Biochemist: The sulfur carrier subunit of molybdopterin synthase from Lichtheimiaceae presents greasy side chains, exposed backbone and acidic groups close together. How does a minibinder cover the first without leaving the others short of polar partners?

The target is: MKVLYFAAVRDITQVESDDIQVSPNNSDPWTLTSLTDHLVSKYGEKLQKIIDHAMYAVNMEYVDKEDESKTQLSQNDEIAIIPPVSGG

The starting binder is: SELEEEMEELIKAARKALKELKRNPSRESRRAVIRVIVRIQRILDLIRALRAENGEEEYEDDEEEELIEELVALVRQMFAALELETQRRRQQ

Computed backbone of the complex, before any changes:
């Protein structure tokens, strides 16, 4: 799956995207919560606080925070992590 | 400039996407809003990178700054509209 980073998220990752391999077997399905845990492990705990306030979009479809643990991800999915814009 | 033209096009696209979401809420109109948000976030990141690369932090270009402020305001409105639409769907 492809994960797109913007703004404060990109400042931490230092890349605009990652390609993450999702196993096709059923022993360990990925959710948005699993993705969050993976990214925090990879990039550090600072990212957790930013993602807590960010929007996830799966294939350009908004996913509410309450649904993140139930949202399963597939290898062909495109995930955008869009942090809030600081108001002017 | 080409950047300012792109920002003006994105402002128009954002206003159109917001209007369509409010008028005709659907999966398609919600996806259109998200697409515009992604495009706006990318151009804002590009502008930040260009300013950092040139070693400049001046905001002496009033037209560019006005366009940036409008884009930021529109992104905030689009997030709010998506959040409101999600809550409405959940209560039906």
């Amino acid at each position: 799956m492809k994960v797109l980073y913007f703004a404060a998220v990109r400042d931490i990752t230092q890349v605009e995207s990652d390609d993450i391999q999702v196993s096709p077997n059923n022993s360990d399905p990925w959710t948005l919560t699993s993705l969050t845990d993976h990214l925090v492990s990879k990039y550090g705990e600072k990212l957790q606080k930013i993602i807590d306030h960010a929007m996830y979009a799966v294939n350009m479809e908004y996913v509410d925070k309450e649904d993140e643990s139930k949202t399963q991800l597939s290898q062909n999915d495109e995930i955008a992590i869009i942090p809030p814009v600081s108001g002017g | 400039s080409e950047l300012e033209e792109e920002m003006e096009e994105l402002i128009k696209a954002a206003r159109k996407a917001l209007k369509e979401l409010k008028r005709n809420p659907s999966r398609e109109s919600r996806r259109a809003v998200i697409r515009v948000i992604v495009r706006i976030q990318r151009i804002l990141d590009l502008i930040r990178a260009l300013r950092a690369e040139n070693g400049e932090e001046e905001y002496e270009d009033d037209e560019e700054e006005e366009l940036i402020e409008e884009l930021v305001a529109l992104v905030r409105q689009m997030f709010a509209a998506l959040e409101l639409e999600t809550q409405r769907r959940r209560q039906q």

Structural biologist: It has to match each patch separately, here using its second and fourth helices. All the structures and binding outcomes we discuss are computed, not measured.

Biochemist: Take V38L+V72A. V38, on helix 2, touches target F6 and M60, and V72, on helix 4, touches target V85. Is the result a worse binder than the start?

Structural biologist: No, it is predicted to bind better, and both swaps stay. L38 also reaches target A80 and I82, while A72 hardly meets V85. Leucine probably fills the hydrophobic patch more fully, though neither swap is tested alone.

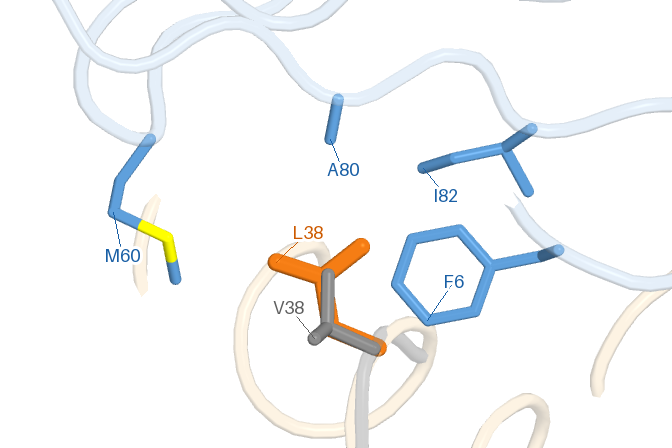
V38L beside target F6, M60, A80 and I82, with the old side chain gray, the new one orange and target residues blue. These views use one predicted model apiece and draw its polar contacts as dashes; the text counts only contacts that most of the models share.

Biochemist: Does I37T+V75L help or hurt? I37 rests on target I82, and V75 on target V85.

Structural biologist: It is predicted to be neutral, so neither is kept. Both new residues retain those partners, suggesting some tolerance at these positions.

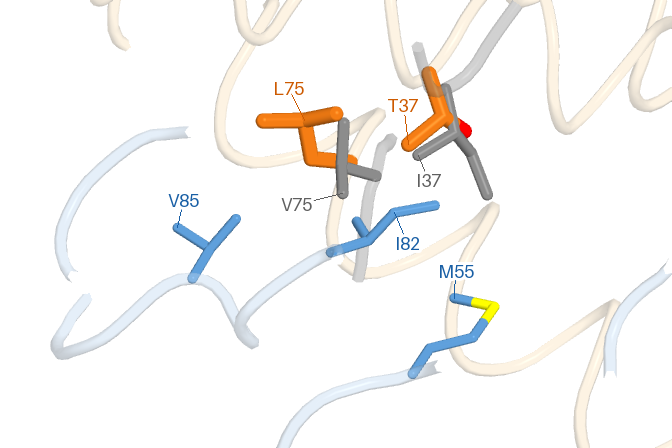
I37T+V75L with target M55, I82 and V85.

Biochemist: I34 touches target M60, E61 and Y62. D45 hydrogen-bonds to the target's A7 backbone and pairs with its R10, while E83 grazes its Y62. What does I34L+D45I+E83Y do to binding?

Structural biologist: Predicted binding becomes far weaker, and the design is dropped. No reliable pose emerges. Losing the polar bonds of D45 is a plausible cause, but the other swaps could share the blame.

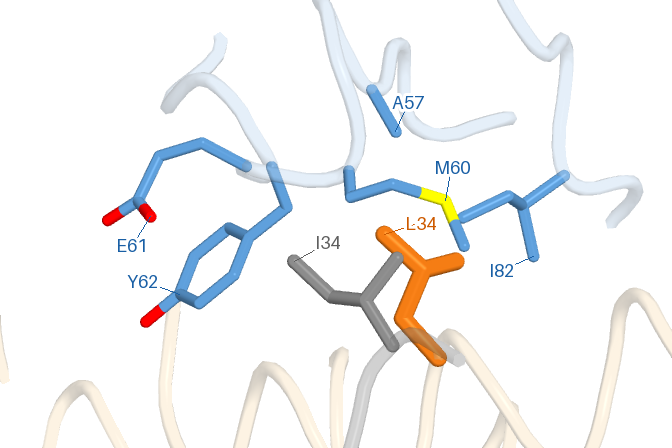
I34L with target A57, M60, E61, Y62 and I82.

Biochemist: R90, on helix 4, forms salt bridges with target D64, E66 and D67. What's the effect of R90H?

Structural biologist: Negative, by prediction, so arginine stays. Histidine scarcely reaches those acids. Being shorter and mostly uncharged, it probably cannot satisfy the cluster.

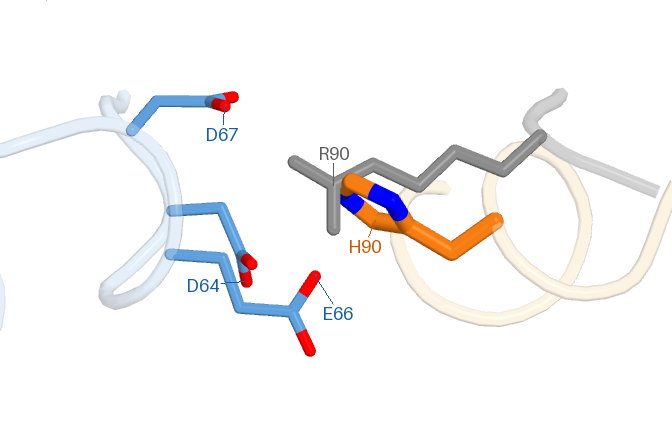
R90H with target D64, E66 and D67.

Biochemist: F79, on helix 4, lies against target M55. Is F79R worse than the best design so far?

Structural biologist: No, it is predicted to bind far better, and it carries forward. R79 still touches target M55, adds P84, and hydrogen-bonds to the backbone of H53, I82 and P83. Its hydrocarbon stem likely preserves packing while its tip supplies donors to carbonyl oxygens, which phenylalanine cannot do.

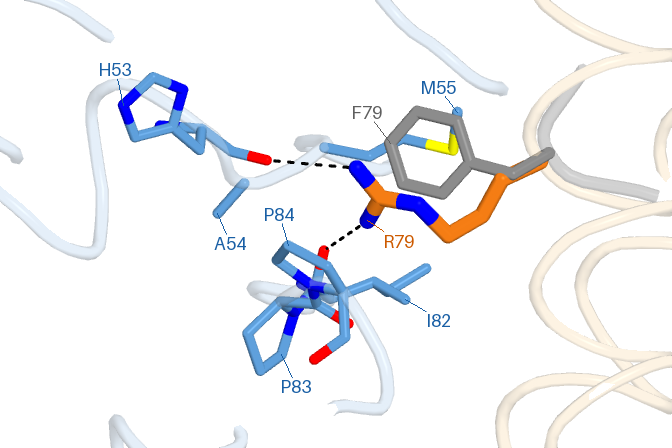
F79R with target H53, M55, I82, P83 and P84.

Biochemist: Q41 touches target F6 and bonds to the P83 backbone, R48 pairs with target D11, and E83 now rests on target Y62. How do you rate Q41L+R48K+E83K?

Structural biologist: It helps predicted binding, and all three are kept. L41 stays on F6, K48 keeps the salt bridge, and K83 lies on target M55. Binder R42 also gains a bridge to target E16, and binder R76 a bond to the target's S86 backbone. Leucine may suit the aromatic neighbor, and lysine the acidic surroundings, but their contributions cannot be separated.

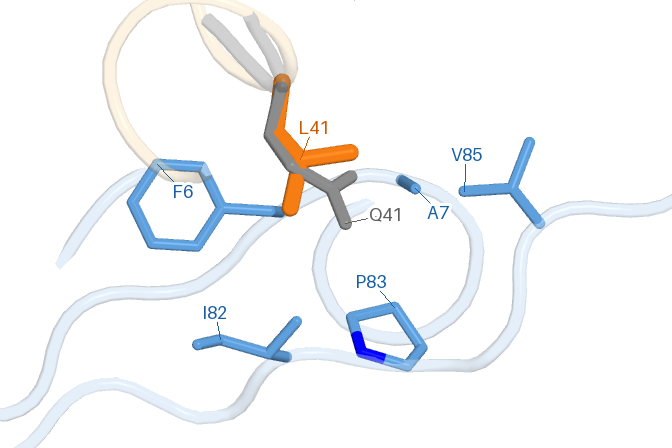
Q41L with target F6, A7, I82, P83 and V85.

Biochemist: L38 sits among target F6, M60, A80 and I82. What follows from L38Y?

Structural biologist: Predicted binding is essentially unchanged, so leucine remains. Tyrosine keeps those contacts and adds target L4. The patch apparently accepts a ring without rewarding it.

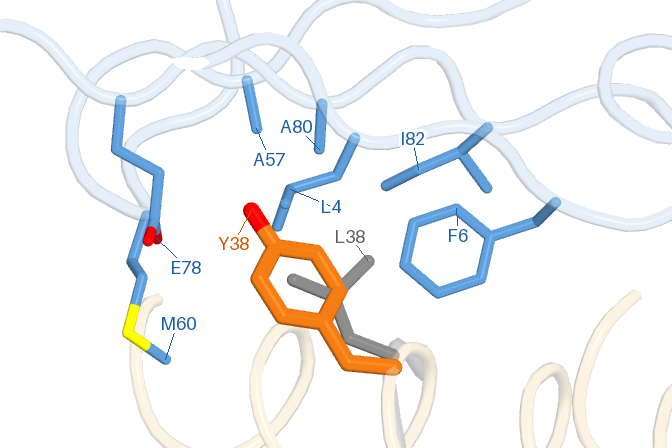
L38Y with target L4, F6, M60, A80 and I82.

Biochemist: Binder L82, on helix 4, touches target M55. What's the effect of L82Y?

Structural biologist: Strongly negative in the prediction, so it is discarded. Tyrosine touches target M55 and Y62, but binder R76 loses its bond to S86, and R79 its packing against target I82. The bulkier ring may disturb how the helix sits.

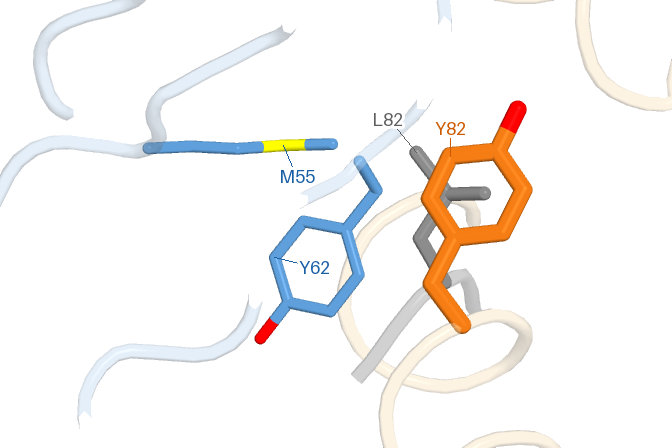
L82Y with target M55 and Y62.

Biochemist: R31, on helix 2, bonds to the target's N59 backbone, touches M60 and pairs with E61. L41 touches target F6. Is the binder worse after R31H+L41M?

Structural biologist: No, it is expected to bind about the same, and neither is adopted. H31 touches M60 and hydrogen-bonds to E61, while M41 adds target P83 and V85. Binder R30 replaces R27 in pairing with E61, so gains and losses may cancel.

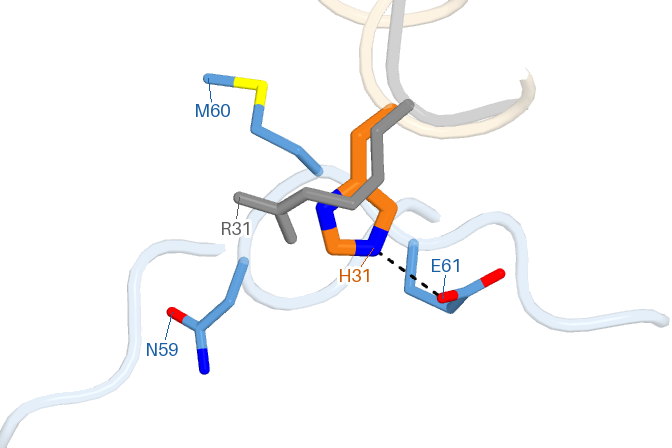
R31H with target N59, M60 and E61.

Biochemist: Does R31Q+L38F+R79H help or hurt? R31 holds the target's N59 to E61 loop, L38 covers the patch around its F6, and R79 bonds to its backbone.

Structural biologist: It hurts predicted binding and is set aside. Q31 keeps only target M60, F38 retains leucine's partners, and H79 keeps only target M55. I suspect the lost backbone bonds of R79, though the other swaps may contribute.

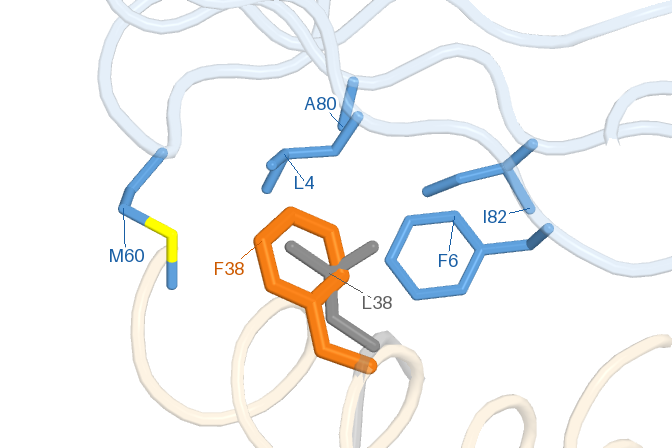
L38F with target L4, F6, M60, A80 and I82.

Biochemist: L41 and R42 both touch target F6, and R42 also bonds to the target's Y5 backbone and pairs with its E16. What consequence does L41P+R42N have?

Structural biologist: Modelled binding becomes far weaker, so both are rejected. P41 makes only glancing contact, N42 touches F6 and bonds to the target's A7 backbone, and binder D45 loses its own bond there. Proline lacks an amide hydrogen and may distort helix 2, although its effect is not isolated.

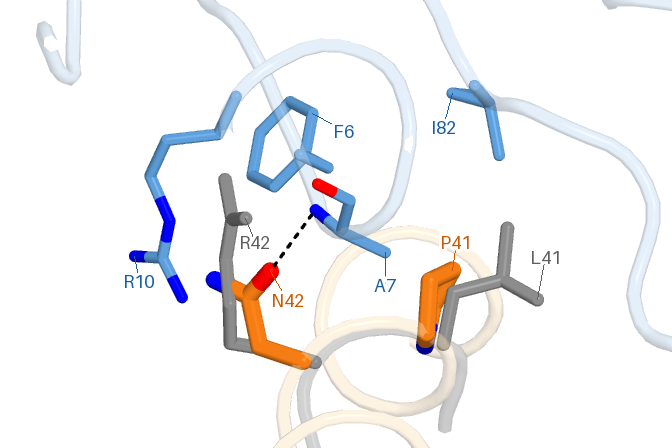
L41P+R42N with target F6, A7, R10 and I82, the old binder overlaid on the new pose.

Biochemist: Back to R90 and its bridges to target D64, E66 and D67. What does R90K do?

Structural biologist: Neutral is the prediction, and arginine stays. Lysine preserves those bridges. Alongside the histidine result, that suggests a long, positively charged side chain is what matters.

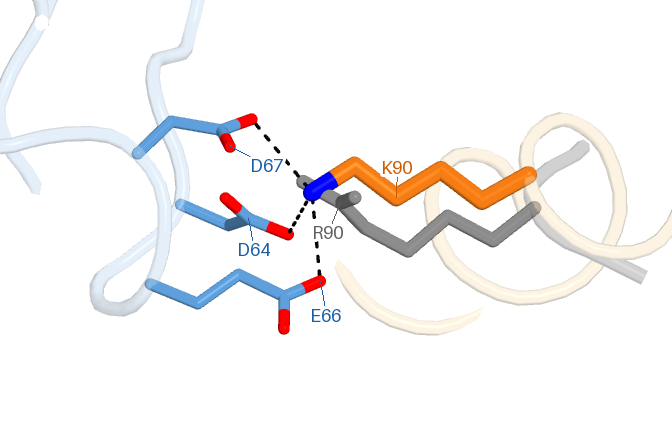
R90K with target D64, E66 and D67.

Biochemist: R42 contacts target Y5, F6 and E16, but sits near the target's positive R10. Does R42E make a worse binder?

Structural biologist: No, computed binding is about the same, and R42 remains. E42 merely brushes F6. Relief from repulsion by R10 may offset the lost bonds, or those bonds may be worth little.

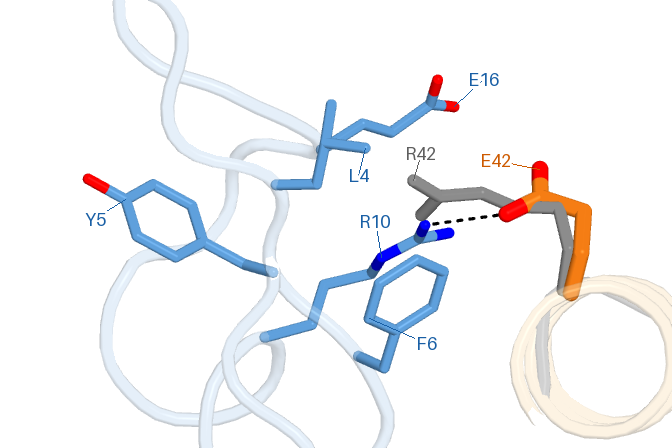
R42E with target Y5, F6, R10 and E16.

Biochemist: R76 touches target V85 and G87 and bonds to S86, L82 touches target M55, and R90 bridges the acidic cluster. How does R76A+L82E+R90H rate?

Structural biologist: It is predicted to hurt, and none is kept. A76 has no stable contact, E82 lies against target M55 and Y62, and H90 hydrogen-bonds to target E66 and D67 without salt bridges. R90H is unfavorable alone, so the cost of the other two is uncertain.

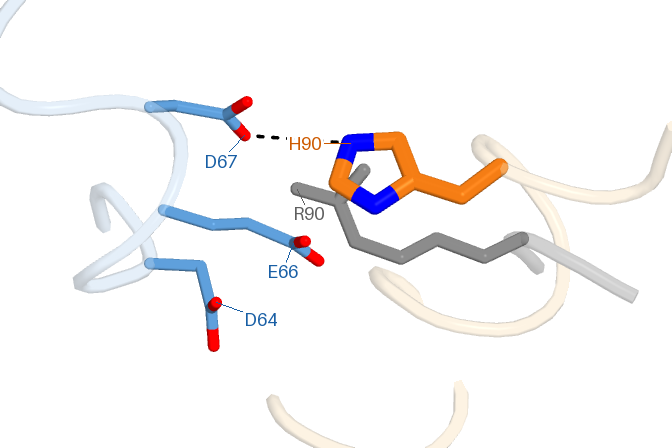
R90H with target D64, E66 and D67.

Biochemist: R35, on helix 2, only skims target M60. What does R35V do to binding?

Structural biologist: Nothing appreciable in the prediction, so it is not adopted. Valine settles against M60, but that contact seems to add little.

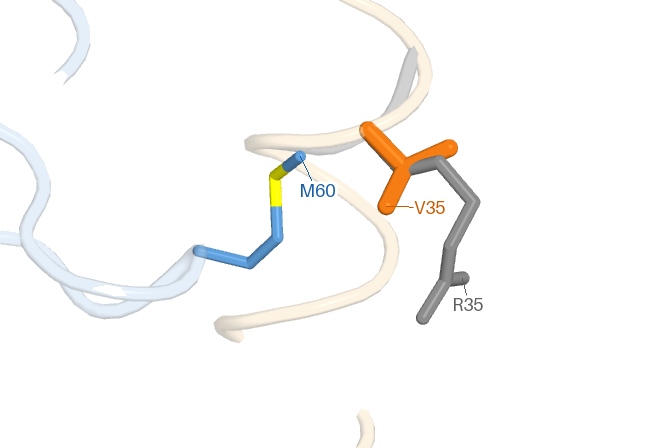
R35V with target M60.

Biochemist: I34 touches target A57 and M60, and T86 touches target Y62 and D64. What's the effect of I34V+T86A?

Structural biologist: Neutral, as modelled, and the best design so far stands. V34 keeps M60 and A86 keeps Y62, so the trimmed contacts appear dispensable.

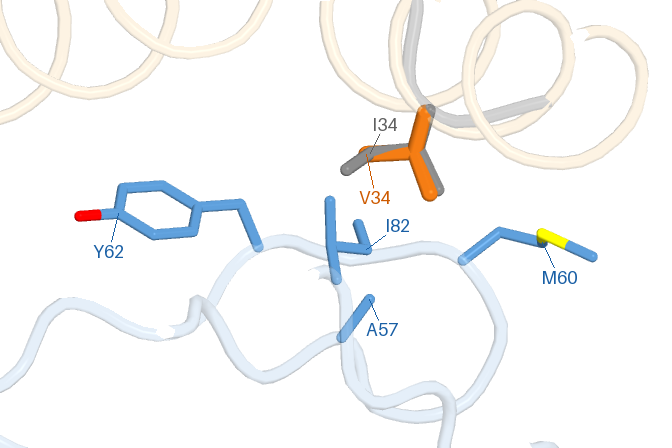
I34V with target A57, M60, Y62 and I82.

Biochemist: R31 has its bond to the target's N59 backbone and its bridge to E61. Is the binder worse after R31M?

Structural biologist: No, predicted binding is about the same, and R31 stays. Methionine lies along target M60 and E61 without either polar link, suggesting that packing is enough here.

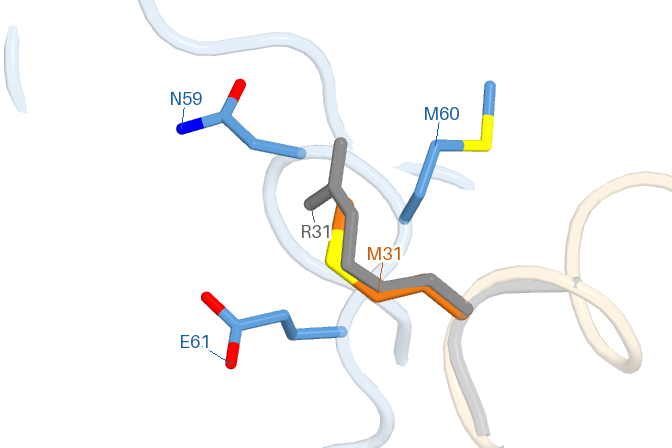
R31M with target N59, M60 and E61.

Biochemist: Which design is best overall?

Structural biologist: The one carrying V38L+Q41L+R48K+V72A+F79R+E83K. It is predicted to bind far better than the start, with a confidently modelled interface.

Its sequence is: SELEEEMEELIKAARKALKELKRNPSRESRRAVIRVILRILRILDLIKALRAENGEEEYEDDEEEELIEELAALVRQMRAALKLETQRRRQQ

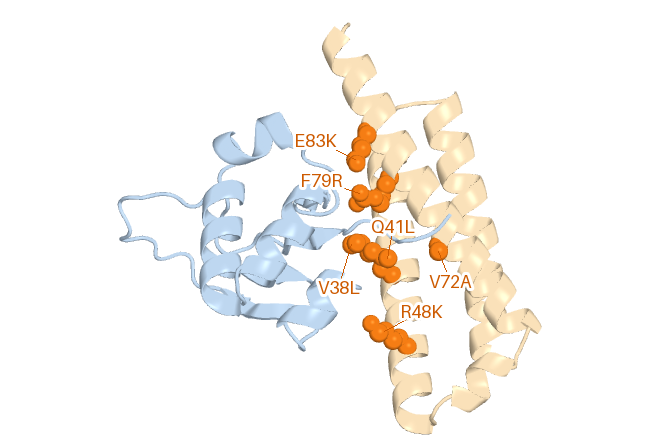
The final complex, with the target pale blue, the binder pale orange and side chains that differ from the start as orange spheres.

Biochemist: So what does this target want from a binder?

Structural biologist: The predictions favor a hydrophobic center with well-placed polar partners around it. On helix 2, leucines at 38 and 41 cover the target's F6 patch, with tyrosine tolerated at 38. On helix 4, the clearest gain is arginine at 79, which both packs and bonds to exposed target backbone. Position 90 favors arginine or lysine facing target D64, E66 and D67, and position 82 favors leucine against target M55. Positions 31, 35 and 42 are more forgiving.

The predictions argue against tyrosine at 82 and histidine at 90. Less certainly, because the evidence comes from combined swaps, they favor keeping aspartate at 45 beside target A7 and R10, avoiding histidine at 79, and leaving proline out of helix 2.